Side-chain substitutions in a minibinder against a nickel transport protein

The surface that this binder covers is a set of β-strands and their adjoining loops on a nickel transport protein from Thermodesulfobacteriota. The strands expose methionine and leucine side chains beside a pair of glycines, with polar and charged residues around them. The binder, a helical miniprotein of 91 residues, lays its second helix across this patch. All structures and outcomes here come from computer prediction, and none is measured.

Target sequence: MPYKSFLFTLMLLASAPLAHAHRAMVLCSDNGDNTITCQGGFSDGSSAAGVAMRIESTDKRVLMQGRMGEDSEFTFEKPRIPFVVVFDAGADHRVTLPGRQISR

Starting binder sequence: NPLTKEDLKDFESIYDDMQKYAKESPKFSLKEKQLYMKHQFNKIRRIVKNSKEAFEYFIANEDKFKEVFKDDPEFLEIFDQQVKELKEEFQ

Predicted complex (target, then binder):
């Protein structure tokens, strides 16, 4: 049996939700029209709607910001300089994704 | 619209990404696998919404994509559900 199935069973027995079971996940793709769409979620199936999004330059200047929509997506115009996508669901659930890693 | 070389490159990029992700799949929860597969199929939707030939190409190559996840029954089920939804949408 995979480790993930065993750990899932143990959590049911413990009956206490832990921050570790609430892992944030962000996936972004280049739409080919000079925009990028990011899709967010959590390992427990919780919605990313309303989660803060920032697009920062590599020297941490905020280029744009907003929030995930009700569909757990966020679309932004592709910056012309190097950038990082920041998904900020709180200090324990912050995900960063370098812009150079985002492809079609 | 006809199937373009750019569409083929996009499908190849999706395929390559799936191969990389499949190597890491034992680390992910069911919900993470579902999110990943939905994300990949949203890329596929962007290609096929403008090209019936692209849709037919993907369906003709469905088994090649699915084989990436041959060792993960959870992913196989998720893949099959996403293909079913795609067919219902673009048939």
């Amino acid at each position: 049996m995979p480790y993930k199935s065993f750990l899932f069973t143990l959590m049911l027995l413990a009956s206490a939700p832990l921050a570790h079971a609430h892992r944030a996940m962000v996936l972004c793709s280049d739409n080919g029209d000079n925009t990028i769409t990011c899709q967010g979620g959590f390992s427990d199936g919780s919605s990313a709607a309303g989660v803060a999004m920032r697009i920062e330059s590599t020297d941490k200047r905020v280029l744009m910001q907003g929030r995930m929509g009700e569909d757990s997506e966020f679309t932004f115009e592709k910056p012309r300089i190097p950038f990082v996508v920041v998904f900020d669901a709180g200090a324990d659930h912050r995900v960063t994704l370098p812009g150079r890693q985002i492809s079609r | 619209n006809p199937l373009t070389k750019e569409d083929l490159k996009d499908f190849e990029s999706i395929y390559d990404d799936m191969q990389k992700y499949a190597k890491e799949s034992p680390k992910f929860s069911l919900k993470e696998k579902q999110l990943y597969m939905k994300h990949q199929f949203n890329k596929i939707r962007r290609i096929v919404k403008n090209s019936k030939e692209a849709f037919e190409y993907f369906i003709a190559n469905e088994d090649k994509f699915k084989e990436v996840f041959k060792d993960d029954p959870e992913f196989l089920e998720i893949f099959d559900q996403q293909v079913k939804e795609l067919k219902e949408e673009f048939q």

Each variant carries one or two substitutions in the binder and is compared with the parent, the best design up to that point.

Lys27→Asp together with Lys43→Tyr underperforms the starting design in silico by a wide margin. In the parent, Lys27 on the first helix grazes target Arg23, while Lys43 on the second rests against target Ser29 and Arg104. The variant cannot be placed reliably on the target, and the pair alone does not show which substitution is responsible.

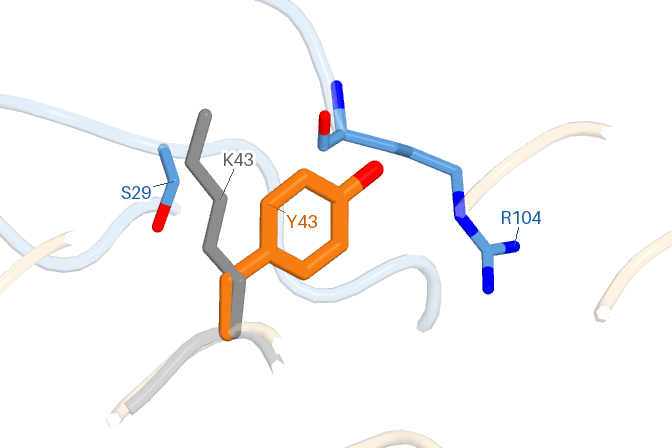
Lys43→Tyr is laid onto the parent's pose near target Ser29 and Arg104, with the old side chain gray, the new one orange and target residues blue. Only one of the repeated predictions is pictured each time, with dashes for its possible hydrogen bonds; the text counts only contacts that most of the models share.

Lys43→Gln is far inferior by the score. A shorter, neutral amide replaces the long, charged side chain that meets target Ser29 and Arg104, and no dependable model of the complex emerges.

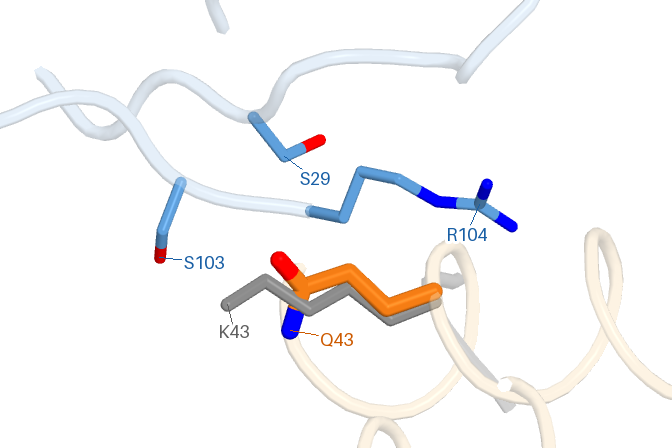
Lys43→Gln is shown with target Ser29, Ser103 and Arg104.

Lys38→Tyr is predicted to weaken binding greatly. This second-helix lysine only brushes target Gln39, yet with an aromatic ring in its place the binder's position becomes uncertain. So faint a contact does not explain so large an effect.

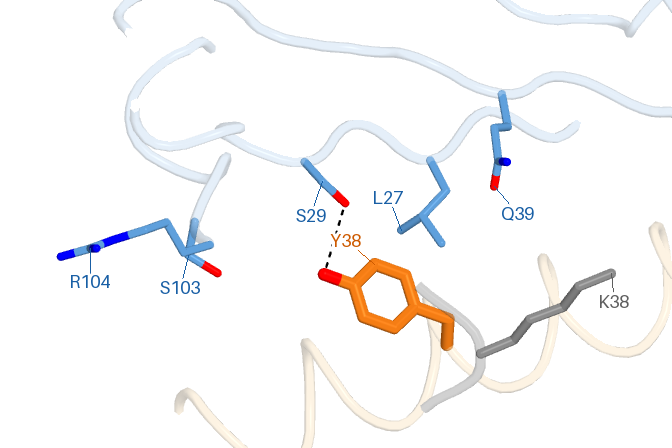
Lys38→Tyr is shown with target Leu27, Ser29, Gln39 and Arg104.

The variant with His39→Trp and Arg46→Thr strongly underperforms in silico. On the parent's second helix, His39 lies against target Leu27, Cys28 and Gln39 and hydrogen bonds to that glutamine, while Arg46 hydrogen bonds to target Ser29 and Asn31. The variant has no trustworthy docked arrangement. Tryptophan may crowd the strands and threonine may fall short of its partners, but the effects cannot be separated.

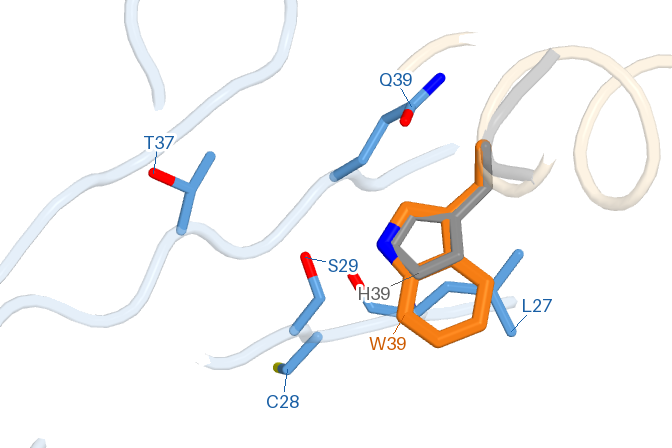
His39→Trp is laid onto the parent's pose near target Leu27, Cys28, Ser29 and Gln39.

Combining Glu32→Ala with His39→Glu is expected to weaken binding sharply. Glu32, early in the binder's second helix, forms a salt bridge with target Arg23 and touches target Met25 and Ser43. Alanine cannot make that bridge, and the new glutamate would bring a charge close to the target's nonpolar Leu27. Either change could be why the prediction finds no convincing fit.

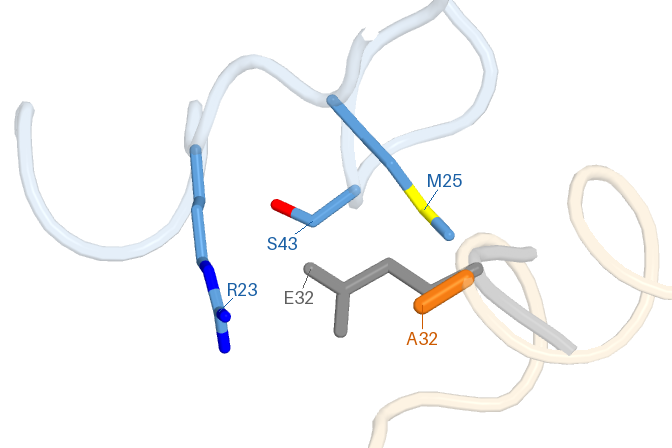
Glu32→Ala is laid onto the parent's pose near target Arg23, Met25 and Ser43.

With Arg46→Tyr, the design is much inferior by the score. Arginine offers target Ser29 and Asn31 hydrogen bond donors at the end of a flexible chain. A rigid ring probably cannot reproduce that geometry, though the variant's placement is too uncertain to inspect.

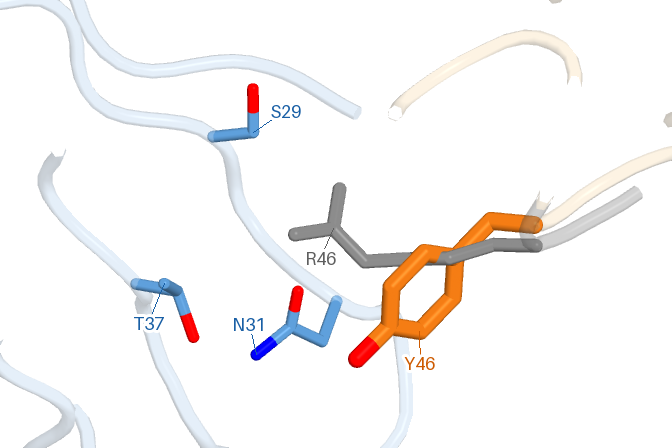
Arg46→Tyr is shown with target Ser29, Asn31 and Thr37.

Lys38→Met underperforms the parent in silico. Methionine skims target Gln39 just as lysine does, so the contacts leave the loss unexplained. Both methionine and tyrosine remove a positive charge here, which suggests that the charge may help without a close partner.

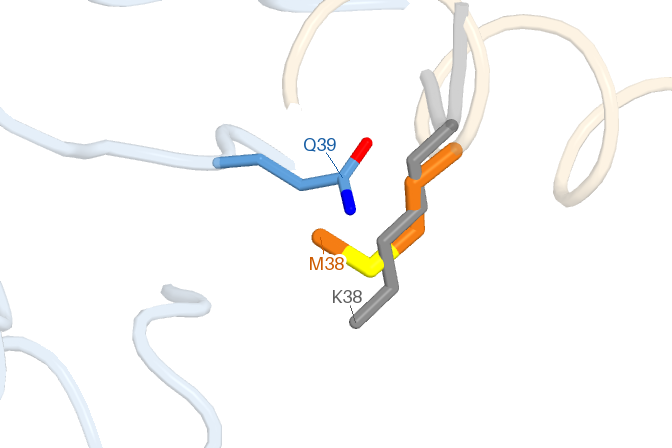
Lys38→Met is shown with target Gln39.

Lys43→Tyr on its own is predicted to weaken binding severely. Without the lysine that lies against target Ser29 and Arg104, the complex again cannot be modelled with confidence. This substitution is enough to produce the kind of loss seen when it is paired with Lys27→Asp.

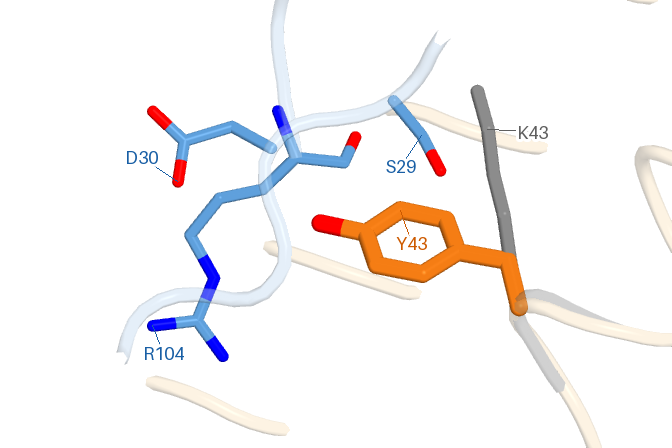
Lys43→Tyr is laid onto the parent's pose near target Ser29, Asp30 and Arg104.

His39→Pro is far inferior by the score. Proline lacks the ring that covers target Leu27 and Cys28 and hydrogen bonds to target Gln39, and no reliable bound position is found. It also has no backbone amide hydrogen, so it may distort the helix in the middle of the interface.

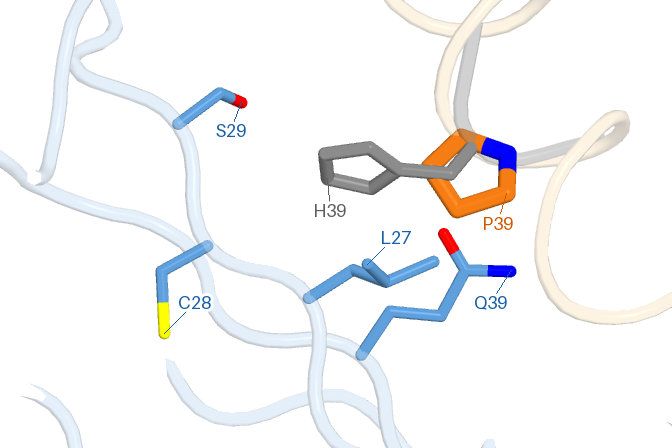
His39→Pro is laid onto the parent's pose near target Leu27, Cys28, Ser29 and Gln39.

His39→Phe probably underperforms in silico. The new ring keeps target Leu27 and Gln39, trades target Cys28 for Met25 and Gly40, and the hydrogen bond with Gln39 now involves backbone. The binder shifts, so that its Lys31, Leu35 and Tyr36 lose touch with target Gly45, Gly40 and Leu27, respectively. A phenyl ring seems to be accommodated, but the smaller, polar histidine may seat the helix better.

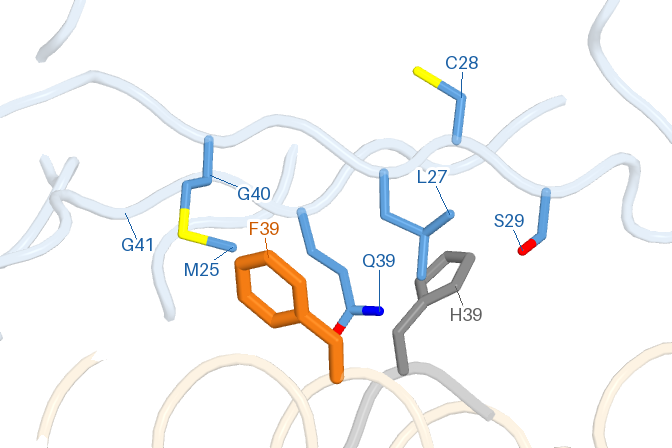
His39→Phe is shown with target Met25, Leu27, Cys28, Gln39 and Gly40.

Lys27→Asp on its own is predicted to strengthen binding greatly. A glancing contact with target Arg23 becomes a backbone hydrogen bond, and the binder's neighbouring Phe28 settles against target Met25. Replacing a positive charge with a negative one near an arginine plausibly lets this segment approach more closely. In the earlier pair, Lys43→Tyr evidently masks this benefit. The variant becomes the parent.

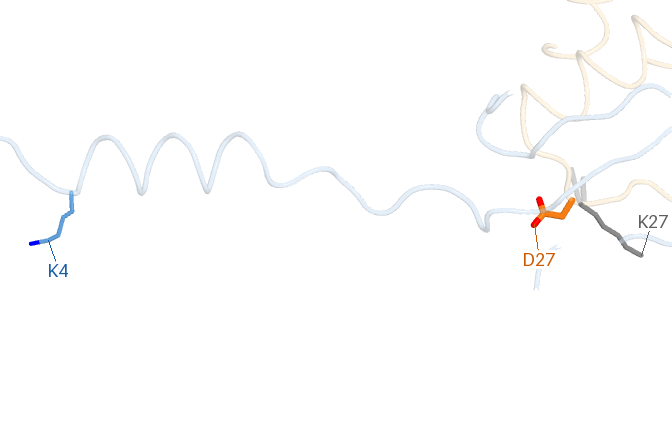
Lys27→Asp is shown with target Lys4.

Glu6→Gln together with Tyr36→Ile outperforms the new parent in silico. On the first helix, Gln6 rests against target Arg104, which the glutamate hardly reaches. On the second, Ile36 contacts both target Met25 and Leu27, where tyrosine meets only Leu27. A compact aliphatic side chain seems well matched to that nonpolar pair, but either substitution could supply the gain. Both are carried forward.

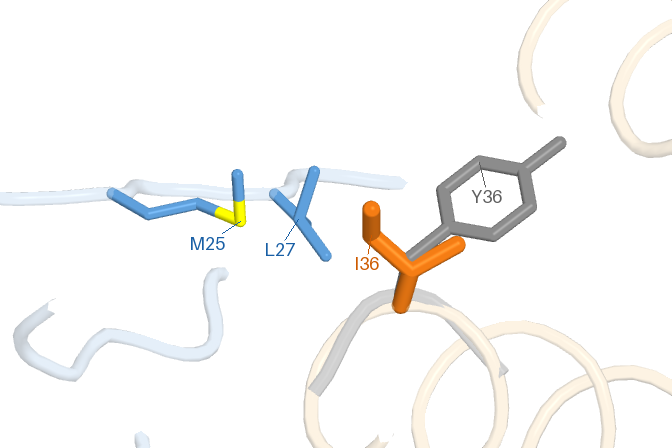
Tyr36→Ile is shown with target Met25 and Leu27.

Lys31→Ala is superior by the score. Near the start of the second helix, the lysine lies against target Asp44 and Gly45, whereas alanine only skims the target from Phe42 to Gly45. Binder Leu35 also regains a contact with target Gln39 seen in the starting design. A small residue that favors helices may let this end sit more comfortably. Ala31 joins the parent.

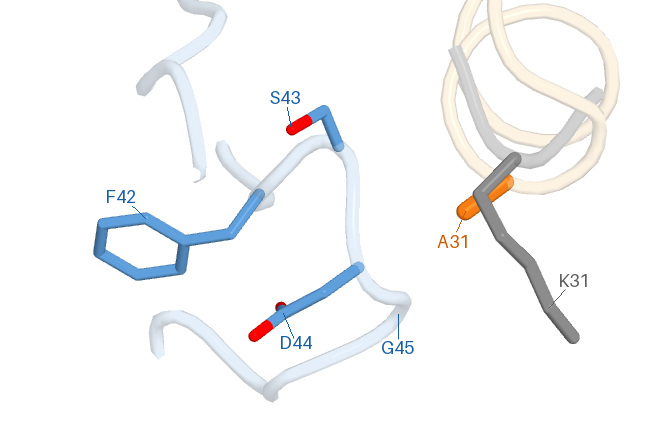
Lys31→Ala is shown with target Phe42, Ser43, Asp44 and Gly45.

Pairing Ile36→Glu with Lys43→Gln is predicted to weaken binding greatly. Glutamate scarcely engages target Met25 and Leu27, and binder Leu35 loses target Gln39, while the glutamine keeps the lysine's contact with target Ser29. A charge on the nonpolar patch is a likely cost, but Lys43→Gln alone is very damaging in the starting design, so the glutamate cannot take all the blame.

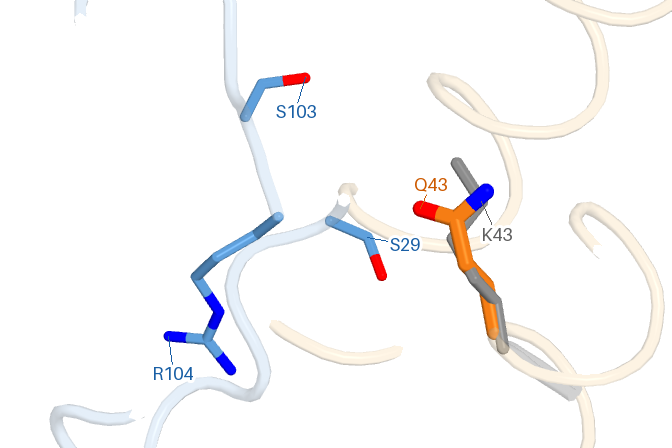
Lys43→Gln is shown with target Ser29, Ser103 and Arg104.

Ala31→His is about level with the parent by the score. Histidine makes fuller contact with target Ser43, Asp44 and Gly45, while binder Leu35 parts from target Gln39. The gain and loss may cancel, and the parent keeps alanine.

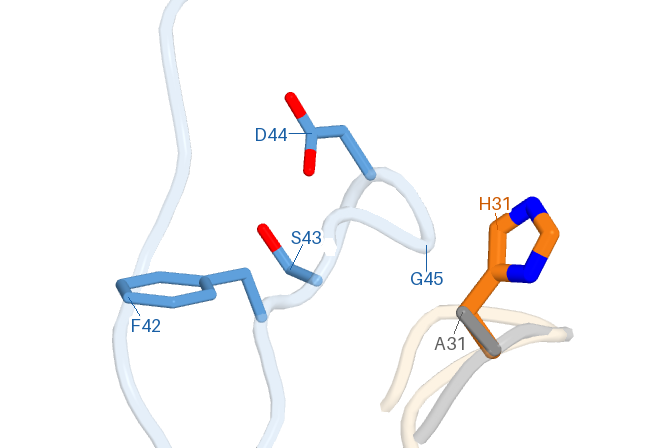
Ala31→His is shown with target Phe42, Ser43, Asp44 and Gly45.

Ala31→Val underperforms heavily in silico. Valine meets only target Gly45, binder Ser29 stops packing against target Ser43, and binder Leu35 loses target Gln39 and Gly40. Size alone cannot be the reason, since the larger histidine is tolerated. Valine branches right beside the backbone, which may disturb the helix or its approach to the loop.

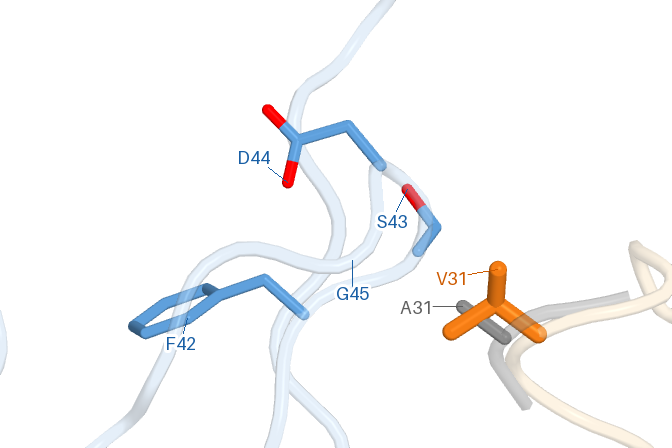
Ala31→Val is shown with target Phe42, Ser43, Asp44 and Gly45.

Arg46→Met is inferior by the score. The parent's arginine touches and hydrogen bonds to target Asn31, but methionine finds no lasting partner. Binder Leu35 and Ile36 also lose target Gln39 and Leu27, respectively. A long chain without a polar tip appears insufficient.

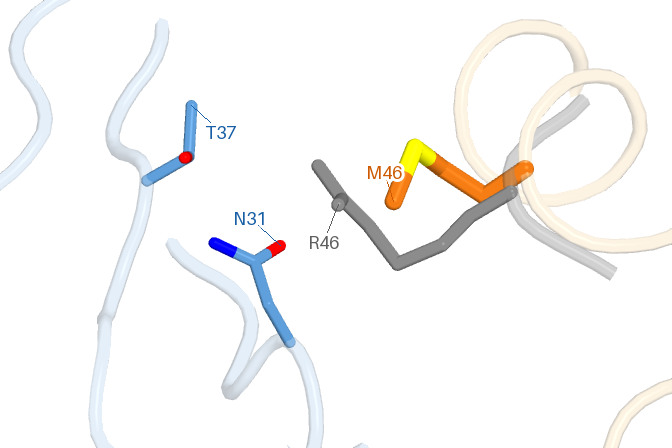
Arg46→Met is shown with target Asn31 and Thr37.

Arg46→Gln is predicted to weaken binding. Although glutamine can form hydrogen bonds, it holds neither Asn31 nor any other target residue consistently. Taken with tyrosine and methionine, this suggests that the position needs arginine's combination of reach, flexibility and donor groups.

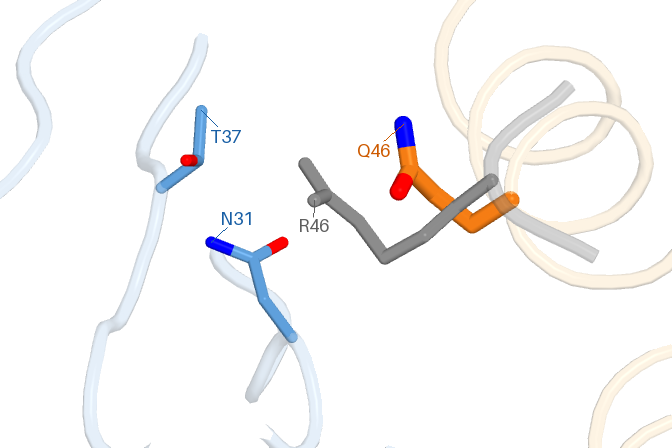
Arg46→Gln is shown with target Asn31 and Thr37.

Lys43→Tyr, made in the current parent, underperforms in silico by a wide margin. The tyrosine gives up lysine's contact with target Ser29 to lie against target Arg104 and hydrogen bond to its backbone. These contacts do not account for the size of the loss, and they show that a new hydrogen bond need not improve a design.

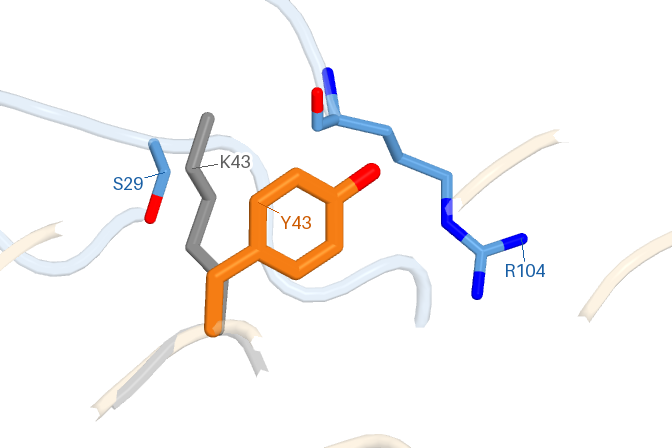
Lys43→Tyr is shown with target Ser29 and Arg104.

The best design of the series carries Glu6→Gln, Lys27→Asp, Lys31→Ala and Tyr36→Ile. It far outperforms the starting design in silico, and its interface is predicted with confidence.

Final binder sequence: NPLTKQDLKDFESIYDDMQKYAKESPDFSLAEKQLIMKHQFNKIRRIVKNSKEAFEYFIANEDKFKEVFKDDPEFLEIFDQQVKELKEEFQ

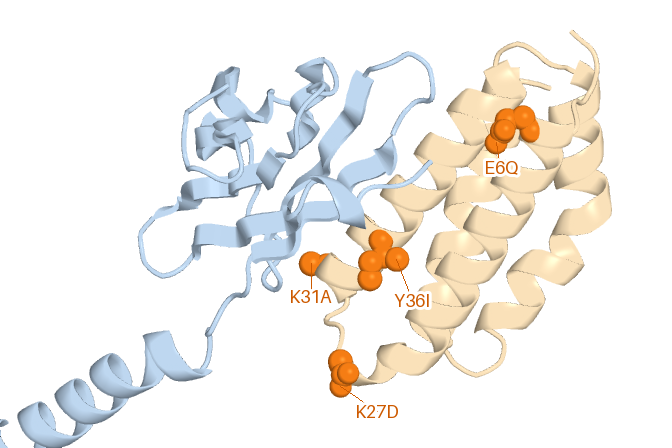
The whole final complex is shown with the target pale blue, the binder pale orange and the side chains that differ from the start as orange spheres.

For this target, the predictions favor a nonpolar centre, in which binder Phe28, Leu35 and Ile36 together cover target Met25, Leu27 and Gly40. Beside it, binder His39 supplies a modest, polar ring that both packs on the strands and hydrogen bonds to target Gln39. Polar partners surround this centre: binder Glu32 and Asp10 form salt bridges with target Arg23 and Arg104, binder Ser29 hydrogen bonds to the backbone of target Ser43, binder Asn42 to target Gln39 and Glu73, and the long binder Arg46 to target Asn31.

Elsewhere on the binder, the predictions favor aspartate over lysine at position 27, alanine or histidine at 31, and lysine at 38 and 43, although the contacts explain those lysines poorly. Gln6 and Ile36 are supported as a pair. The models argue against valine at 31, proline at 39 and shorter replacements for Arg46. Less certainly, because each appears only alongside another substitution, they also disfavor removing the acid at 32, placing one at 36 or 39, and putting a bulky tryptophan at 39.